A binder for this site on RelE, a bacterial addiction module toxin, has to deal with a surface where aromatic and aliphatic side chains lie among charged ones. Covering the greasy parts displaces water favorably, but any charge buried along the way needs a partner.

The target sequence is: MLKIEKGTKYAVVYTKAFLRDFRRLDKSDRYDLQKLHTIIQQLADGEILDASPRHHRLHGDMQGFFECHIQGDWLLVYERREKELILVAQRTGTHSALFG

The starting nanobody is: QVQLVESGGGLVQPGGRLRLSCAASGFSSPPSMYQWYRQSPGTERELVAAIFTRLGATDYGDSVKGRFTISRDNAKTTVYLEMNSLKPEDTATYYCSANYRGREYWGRGTQVTVSS

A model of the two together, with the target as the first chain:
Amino acid sequence: MLKIEKGTKYAVVYTKAFLRDFRRLDKSDRYDLQKLHTIIQQLADGEILDASPRHHRLHGDMQGFFECHIQGDWLLVYERREKELILVAQRTGTHSALFG
Amino acid sequence: QVQLVESGGGLVQPGGRLRLSCAASGFSSPPSMYQWYRQSPGTERELVAAIFTRLGATDYGDSVKGRFTISRDNAKTTVYLEMNSLKPEDTATYYCSANYRGREYWGRGTQVTVSS
Repeated sequence: MLKIEKGTKYAVVYTKAFLRDFRRLDKSDRYDLQKLHTIIQQLADGEILDASPRHHRLHGDMQGFFECHIQGDWLLVYERREKELILVAQRTGTHSALFG
Repeated sequence: QVQLVESGGGLVQPGGRLRLSCAASGFSSPPSMYQWYRQSPGTERELVAAIFTRLGATDYGDSVKGRFTISRDNAKTTVYLEMNSLKPEDTATYYCSANYRGREYWGRGTQVTVSS
């Protein structure tokens, strides 16, 4: 079990797929990656985004994951594992890049 | 002018250790990430390790995971690759790269040879 560190409720884990997505967005230079980092920090601090229209449960093969809109059509797909107190950043990018 | 300069390569026996350094200069603001790549003759360059400066995350190629560690010294803009338990298969030219404002910058590389 991960211990809660000062500044966050959840320890953040990045999947290899997320890091590849991040790399792709970075190369395009069209995305303010600070906004992504800020949202991740808010989720890791335990911020409740459930009432926001930007925050949806995913279904099907991604059941158990959530999506959060960073800006426009730019998404973060994530999971909060409550037992382990970890936030898993699963994927990021536009809907078509992630699902099309 | 942007410059990435690798050092620390050399000849080492199997099971040995090396530390590579990459001195970065000429960036007006910090790059979004730094990387180490390697290339053996007749192969494509492969990602060895990456450090994502703002995220604080690292990533490793499967063949080096658990043996290599990427790190950096923000104060001096130097990126390191600690290489442990070296194998002959790790023989390659190692390149430092940085991603900055949508462009990828590369050093000239440093040779690592693992042989008896």

Residues are numbered sequentially along each chain, not by an antibody scheme. All structures and binding effects here are computed, and none is measured. Each trial modifies the parent, the best design up to that point.

The first trial places L55T in CDR2, and the binder is predicted to bind far worse. The leucine rests against the target's Y14 and F22, whereas the threonine variant has no reliable pose. A shorter, more polar side chain probably covers these rings poorly.

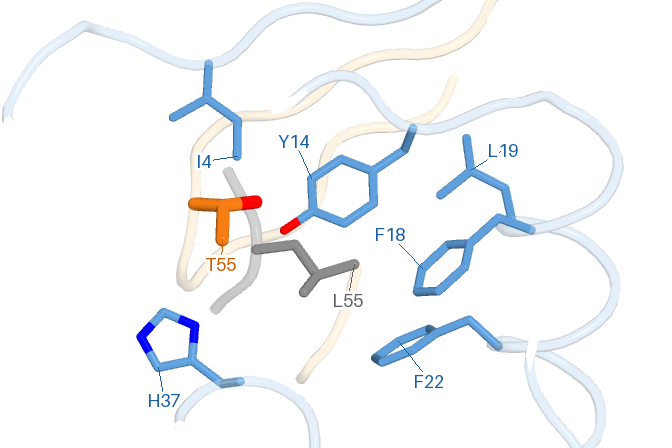
L55T is shown near the target's Y14 and F22, with the old side chain gray, the new one orange and target residues blue. The close-ups each come from a single predicted structure, whose polar contacts are dashed; the text goes by what most predictions agree on, which may be fewer bonds.

Taken alone, the S32T variant, altered in CDR1, is expected to bind more tightly than the parent. Threonine keeps serine's hydrogen bond to the target's D26 and also packs against that residue, presumably helped by its extra methyl group. The substitution is carried forward.

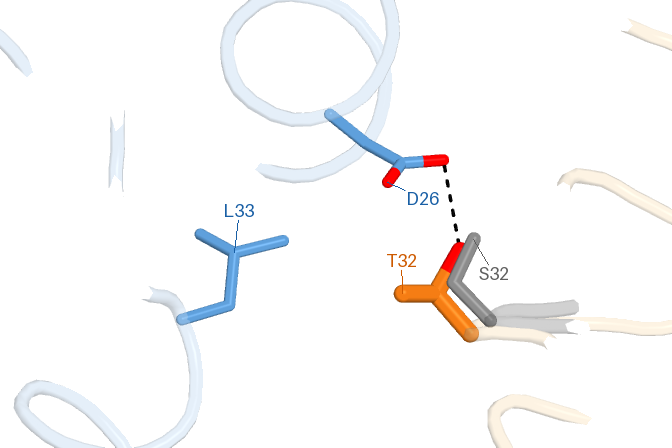
S32T is shown with the target's D26 and L33.

Introducing D59N into CDR2 sharply decreases predicted affinity. The aspartate forms a salt bridge with the target's K16 and lies against L19, and no convincing complex emerges with asparagine. Since the two side chains are similar in size, the lost charge is the likely cause.

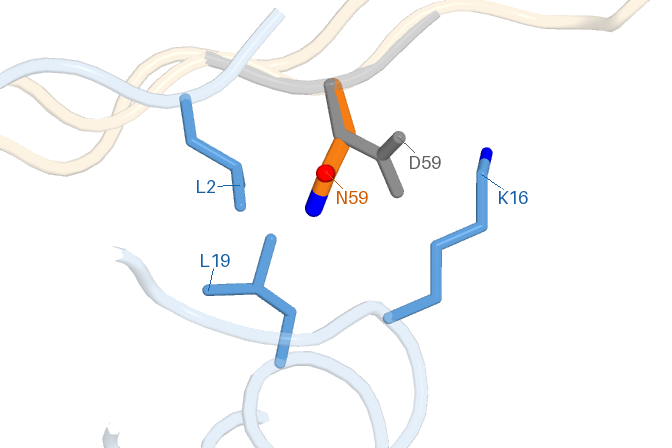
D59N is laid onto the parent's pose beside the target's K16 and L19.

With M33H in CDR1, the binder's modelled hold loosens. Methionine touches the target's F22, R23 and D26, but histidine keeps only the last two. A rigid, polar ring seems a poorer partner for that phenylalanine.

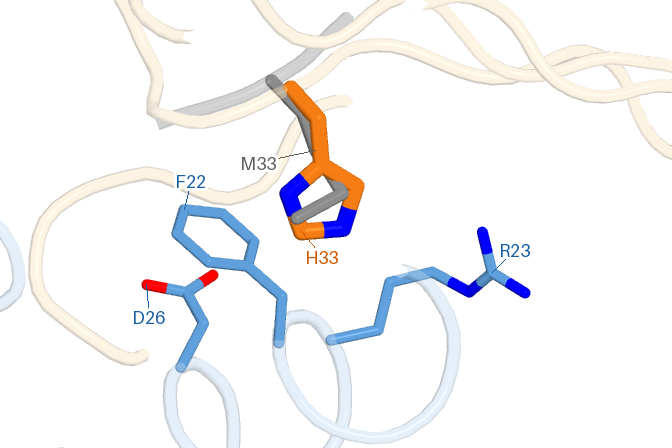
M33H is shown with the target's F22, R23 and D26.

When R101N is introduced into CDR3, predicted binding weakens. Both side chains merely graze the target's D29, and the binder's D59 even gains packing against the target's K16. These contacts do not explain the loss.

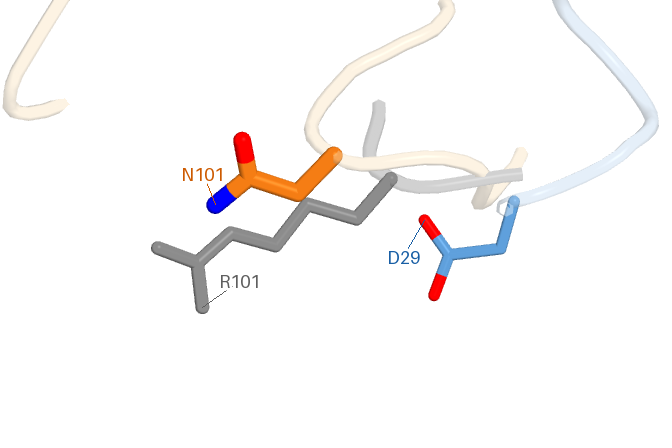
R101N is shown with the target's D29.

Together, M33Y and F52Q are predicted to make a much looser binder, and no pose can be trusted. In the parent, M33 meets the target's F22, R23 and D26, while F52 in CDR2 covers its L19, F22 and R23. Tyrosine may crowd the first spot, or glutamine may leave the second poorly covered, but the trial cannot separate them.

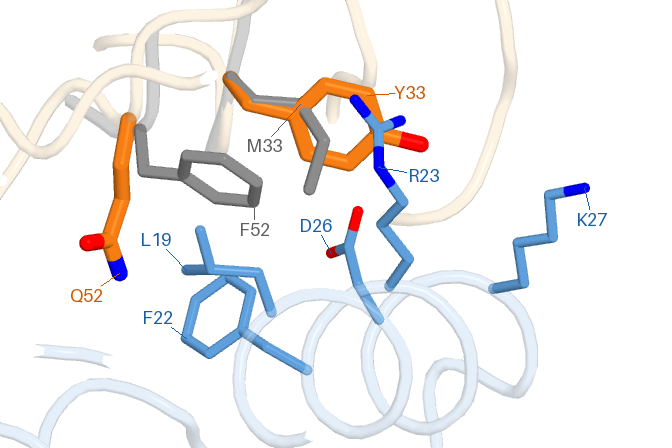
M33Y and F52Q are laid onto the parent's pose near the target's L19, F22, R23 and D26.

With M33I in place, the binder is predicted to bind better. Isoleucine meets the same target residues as methionine, F22, R23 and D26, but its neighbors adjust. The binder's T32 gives up its hydrogen bond and packing with D26 to lie against F22, while N99 in CDR3 gains packing on the target's D26 and K27. A compact, branched hydrophobe may let the loops settle more closely. This variant becomes the parent.

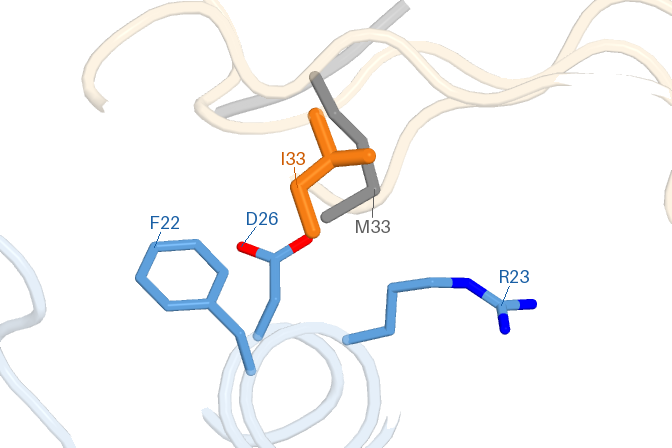
M33I is shown with the target's F22, R23 and D26.

The variant carrying G56K and A57E in CDR2 is expected to bind far less tightly. Both original residues brush the target's K3, and A57 also skims its Y14 and L19. The variant yields no dependable pose. Lysine could repel K3, glutamate could be awkward beside nonpolar groups, or the loop could need glycine's flexibility.

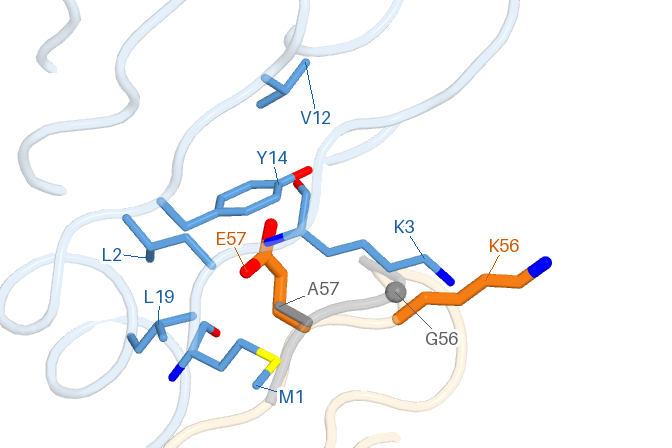
G56K and A57E are laid onto the parent's pose near the target's K3, Y14 and L19.

Introducing L55F with R101A greatly decreases computed affinity. Phenylalanine retains leucine's contacts with the target's Y14 and F22 and reaches F18, H37 and I40 as well. Alanine, like arginine, hardly meets the target's D29, and the binder's T32 trades its F22 packing for the earlier hydrogen bond to D26. The ring may be too bulky, but replacing R101 was also unfavorable before, so neither substitution can take sole blame. More contacts need not mean a better fit.

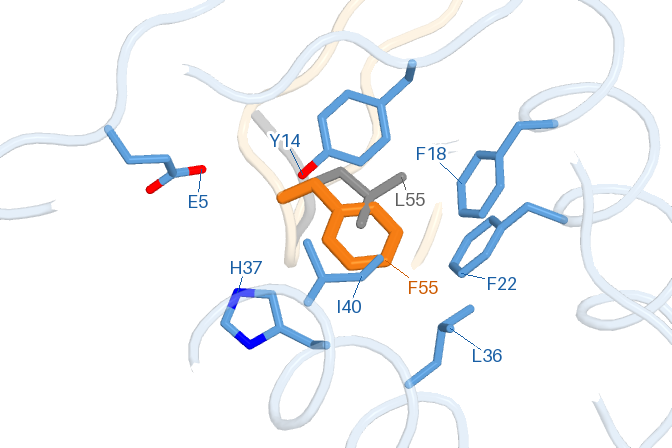
The L55F half of the pair is shown with the target's Y14, F18, F22, H37 and I40.

With G102A in CDR3, the predicted hold is essentially unchanged. Glycine only skirts the target's K27, S28 and D29, while alanine packs against the latter two. A methyl group on this polar edge apparently adds little, and the parent keeps G102.

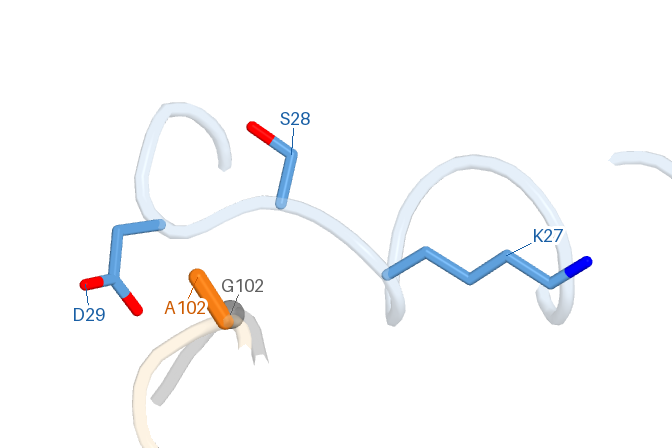
G102A is shown with the target's K27, S28 and D29.

When R54A is introduced into CDR2, modelled binding stays about the same. The arginine's hydrogen bond to the target's Q34 disappears, while a backbone hydrogen bond to the target's H37 survives. The lost bond seems worth little, perhaps because water can replace it. The parent stands.

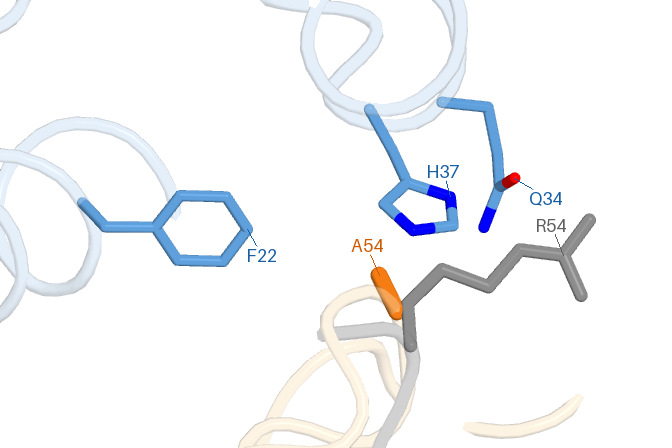
R54A is shown with the target's F22, Q34 and H37.

Combining R54I and A57V is predicted to make a tighter binder. Isoleucine gives up the bond to the target's Q34, keeps the backbone bond to H37 and packs against F22 and L33. Valine sits against the target's K3 and Y14, which alanine only brushed, and the binder's D59 gains packing and a salt bridge with K3. Better nonpolar coverage and the new ion pair could both help, though the credit cannot be divided between the substitutions. Both are carried forward.

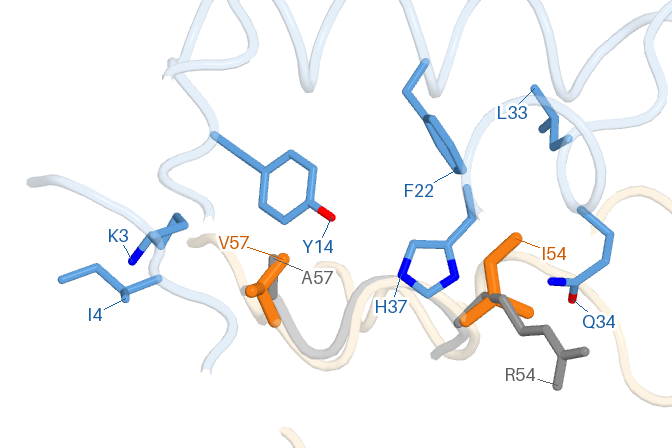
R54I and A57V are shown with the target's K3, Y14, F22, L33 and H37.

With I54Y in place, the binder is predicted to bind worse. Tyrosine keeps the backbone bond to the target's H37 but lies against Q34 and H37 instead of F22 and L33. The binder's framework residue Y60 also loses its backbone hydrogen bond to the target's K16. The large ring may not fit where isoleucine does, nudging the binder aside.

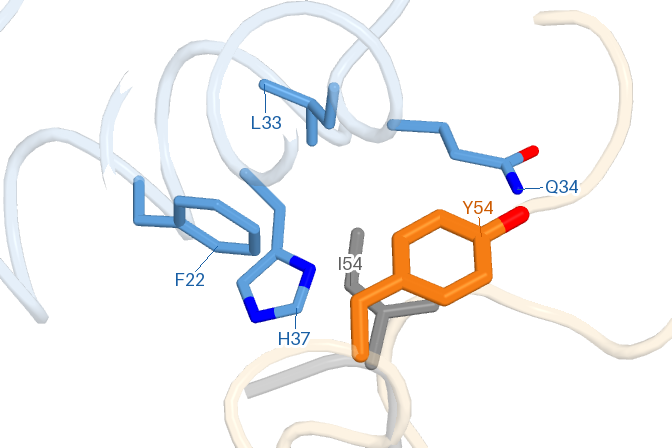
I54Y is shown with the target's F22, L33, Q34 and H37.

The variant with F52L and I54D is expected to bind far less tightly, and its placement on the target is uncertain. The parent's F52 and I54 together cover the target's L19, F22, R23 and L33. Leucine offers less surface, and aspartate would bring a charge to a greasy patch, so either could be responsible.

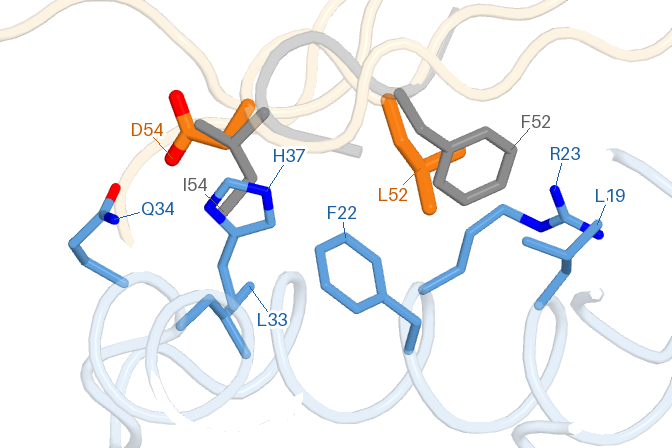
F52L and I54D are laid onto the parent's pose near the target's L19, F22, R23 and L33.

Introducing I54L leaves predicted affinity about the same. Leucine keeps the target's L33, loses F22 and the backbone bond to H37, and packs against Q34 and H37. An aliphatic side chain of equal size seems to find a comparable fit, and I54 stays.

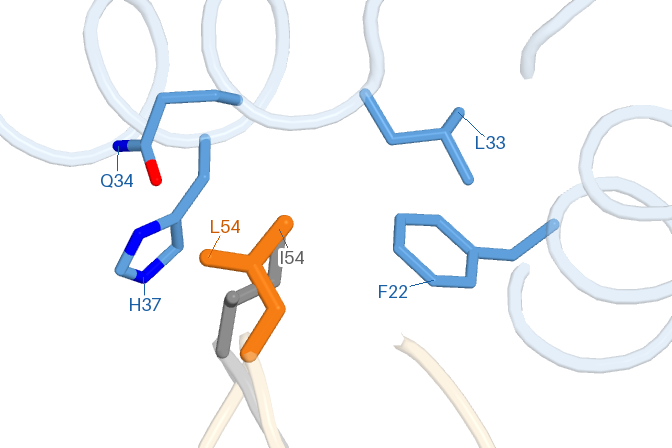
I54L is shown with the target's F22, L33, Q34 and H37.

With V57W, the computed hold loosens greatly. Tryptophan still meets the target's K3 but exchanges Y14 for L19. Elsewhere, the binder's I54 leaves the target's F22, and its framework residues Y37 and L47 lose their hydrogen bond and packing, respectively, with the target's R23. Such scattered losses suggest that the bulky ring shifts the whole binder.

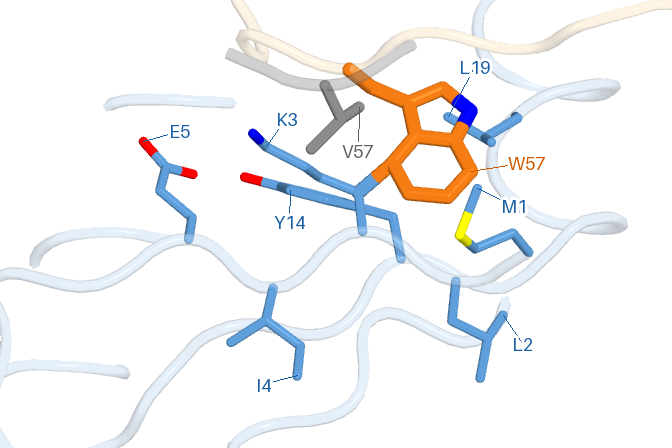
V57W is shown with the target's K3, Y14 and L19.

The best design overall carries S32T, M33I, R54I and A57V, and is predicted to bind far better than the start, with a confidently modelled interface.

Its sequence is: QVQLVESGGGLVQPGGRLRLSCAASGFSSPPTIYQWYRQSPGTERELVAAIFTILGVTDYGDSVKGRFTISRDNAKTTVYLEMNSLKPEDTATYYCSANYRGREYWGRGTQVTVSS

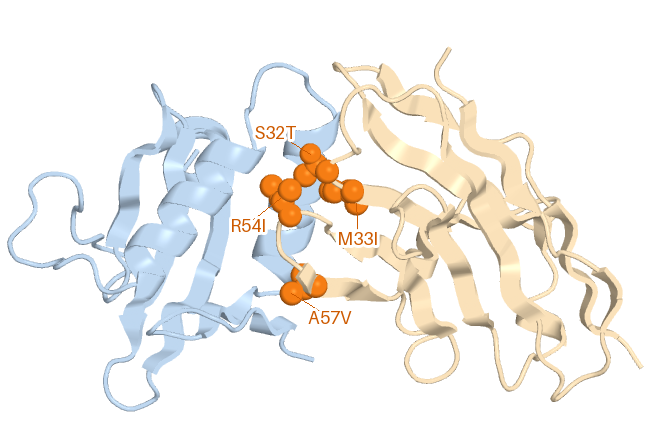
The final complex is shown with the target pale blue, the binder pale orange and the side chains that differ from the start as orange spheres.

The predictions favor close-fitting, largely nonpolar coverage of the target's F22 and the nearby Y14, L19 and L33. The binder supplies it with threonine at 32, isoleucine at 33, leucine at 55, valine at 57 and isoleucine or leucine at 54. Phenylalanine at 52 completes the patch, though it is never replaced alone.

Around this core, the models favor an acidic side chain at binder position 59, facing the target's K3 and K16. They also retain hydrogen bonds from the binder's Q35 and Y37 to the target's R23, and from N99 to its D26, although these positions are untested. R101 appears worth keeping for reasons the contacts leave unclear. The predictions argue against neutralizing position 59, putting a small polar residue at 55, or placing histidine at 33, tyrosine at 54 or tryptophan at 57.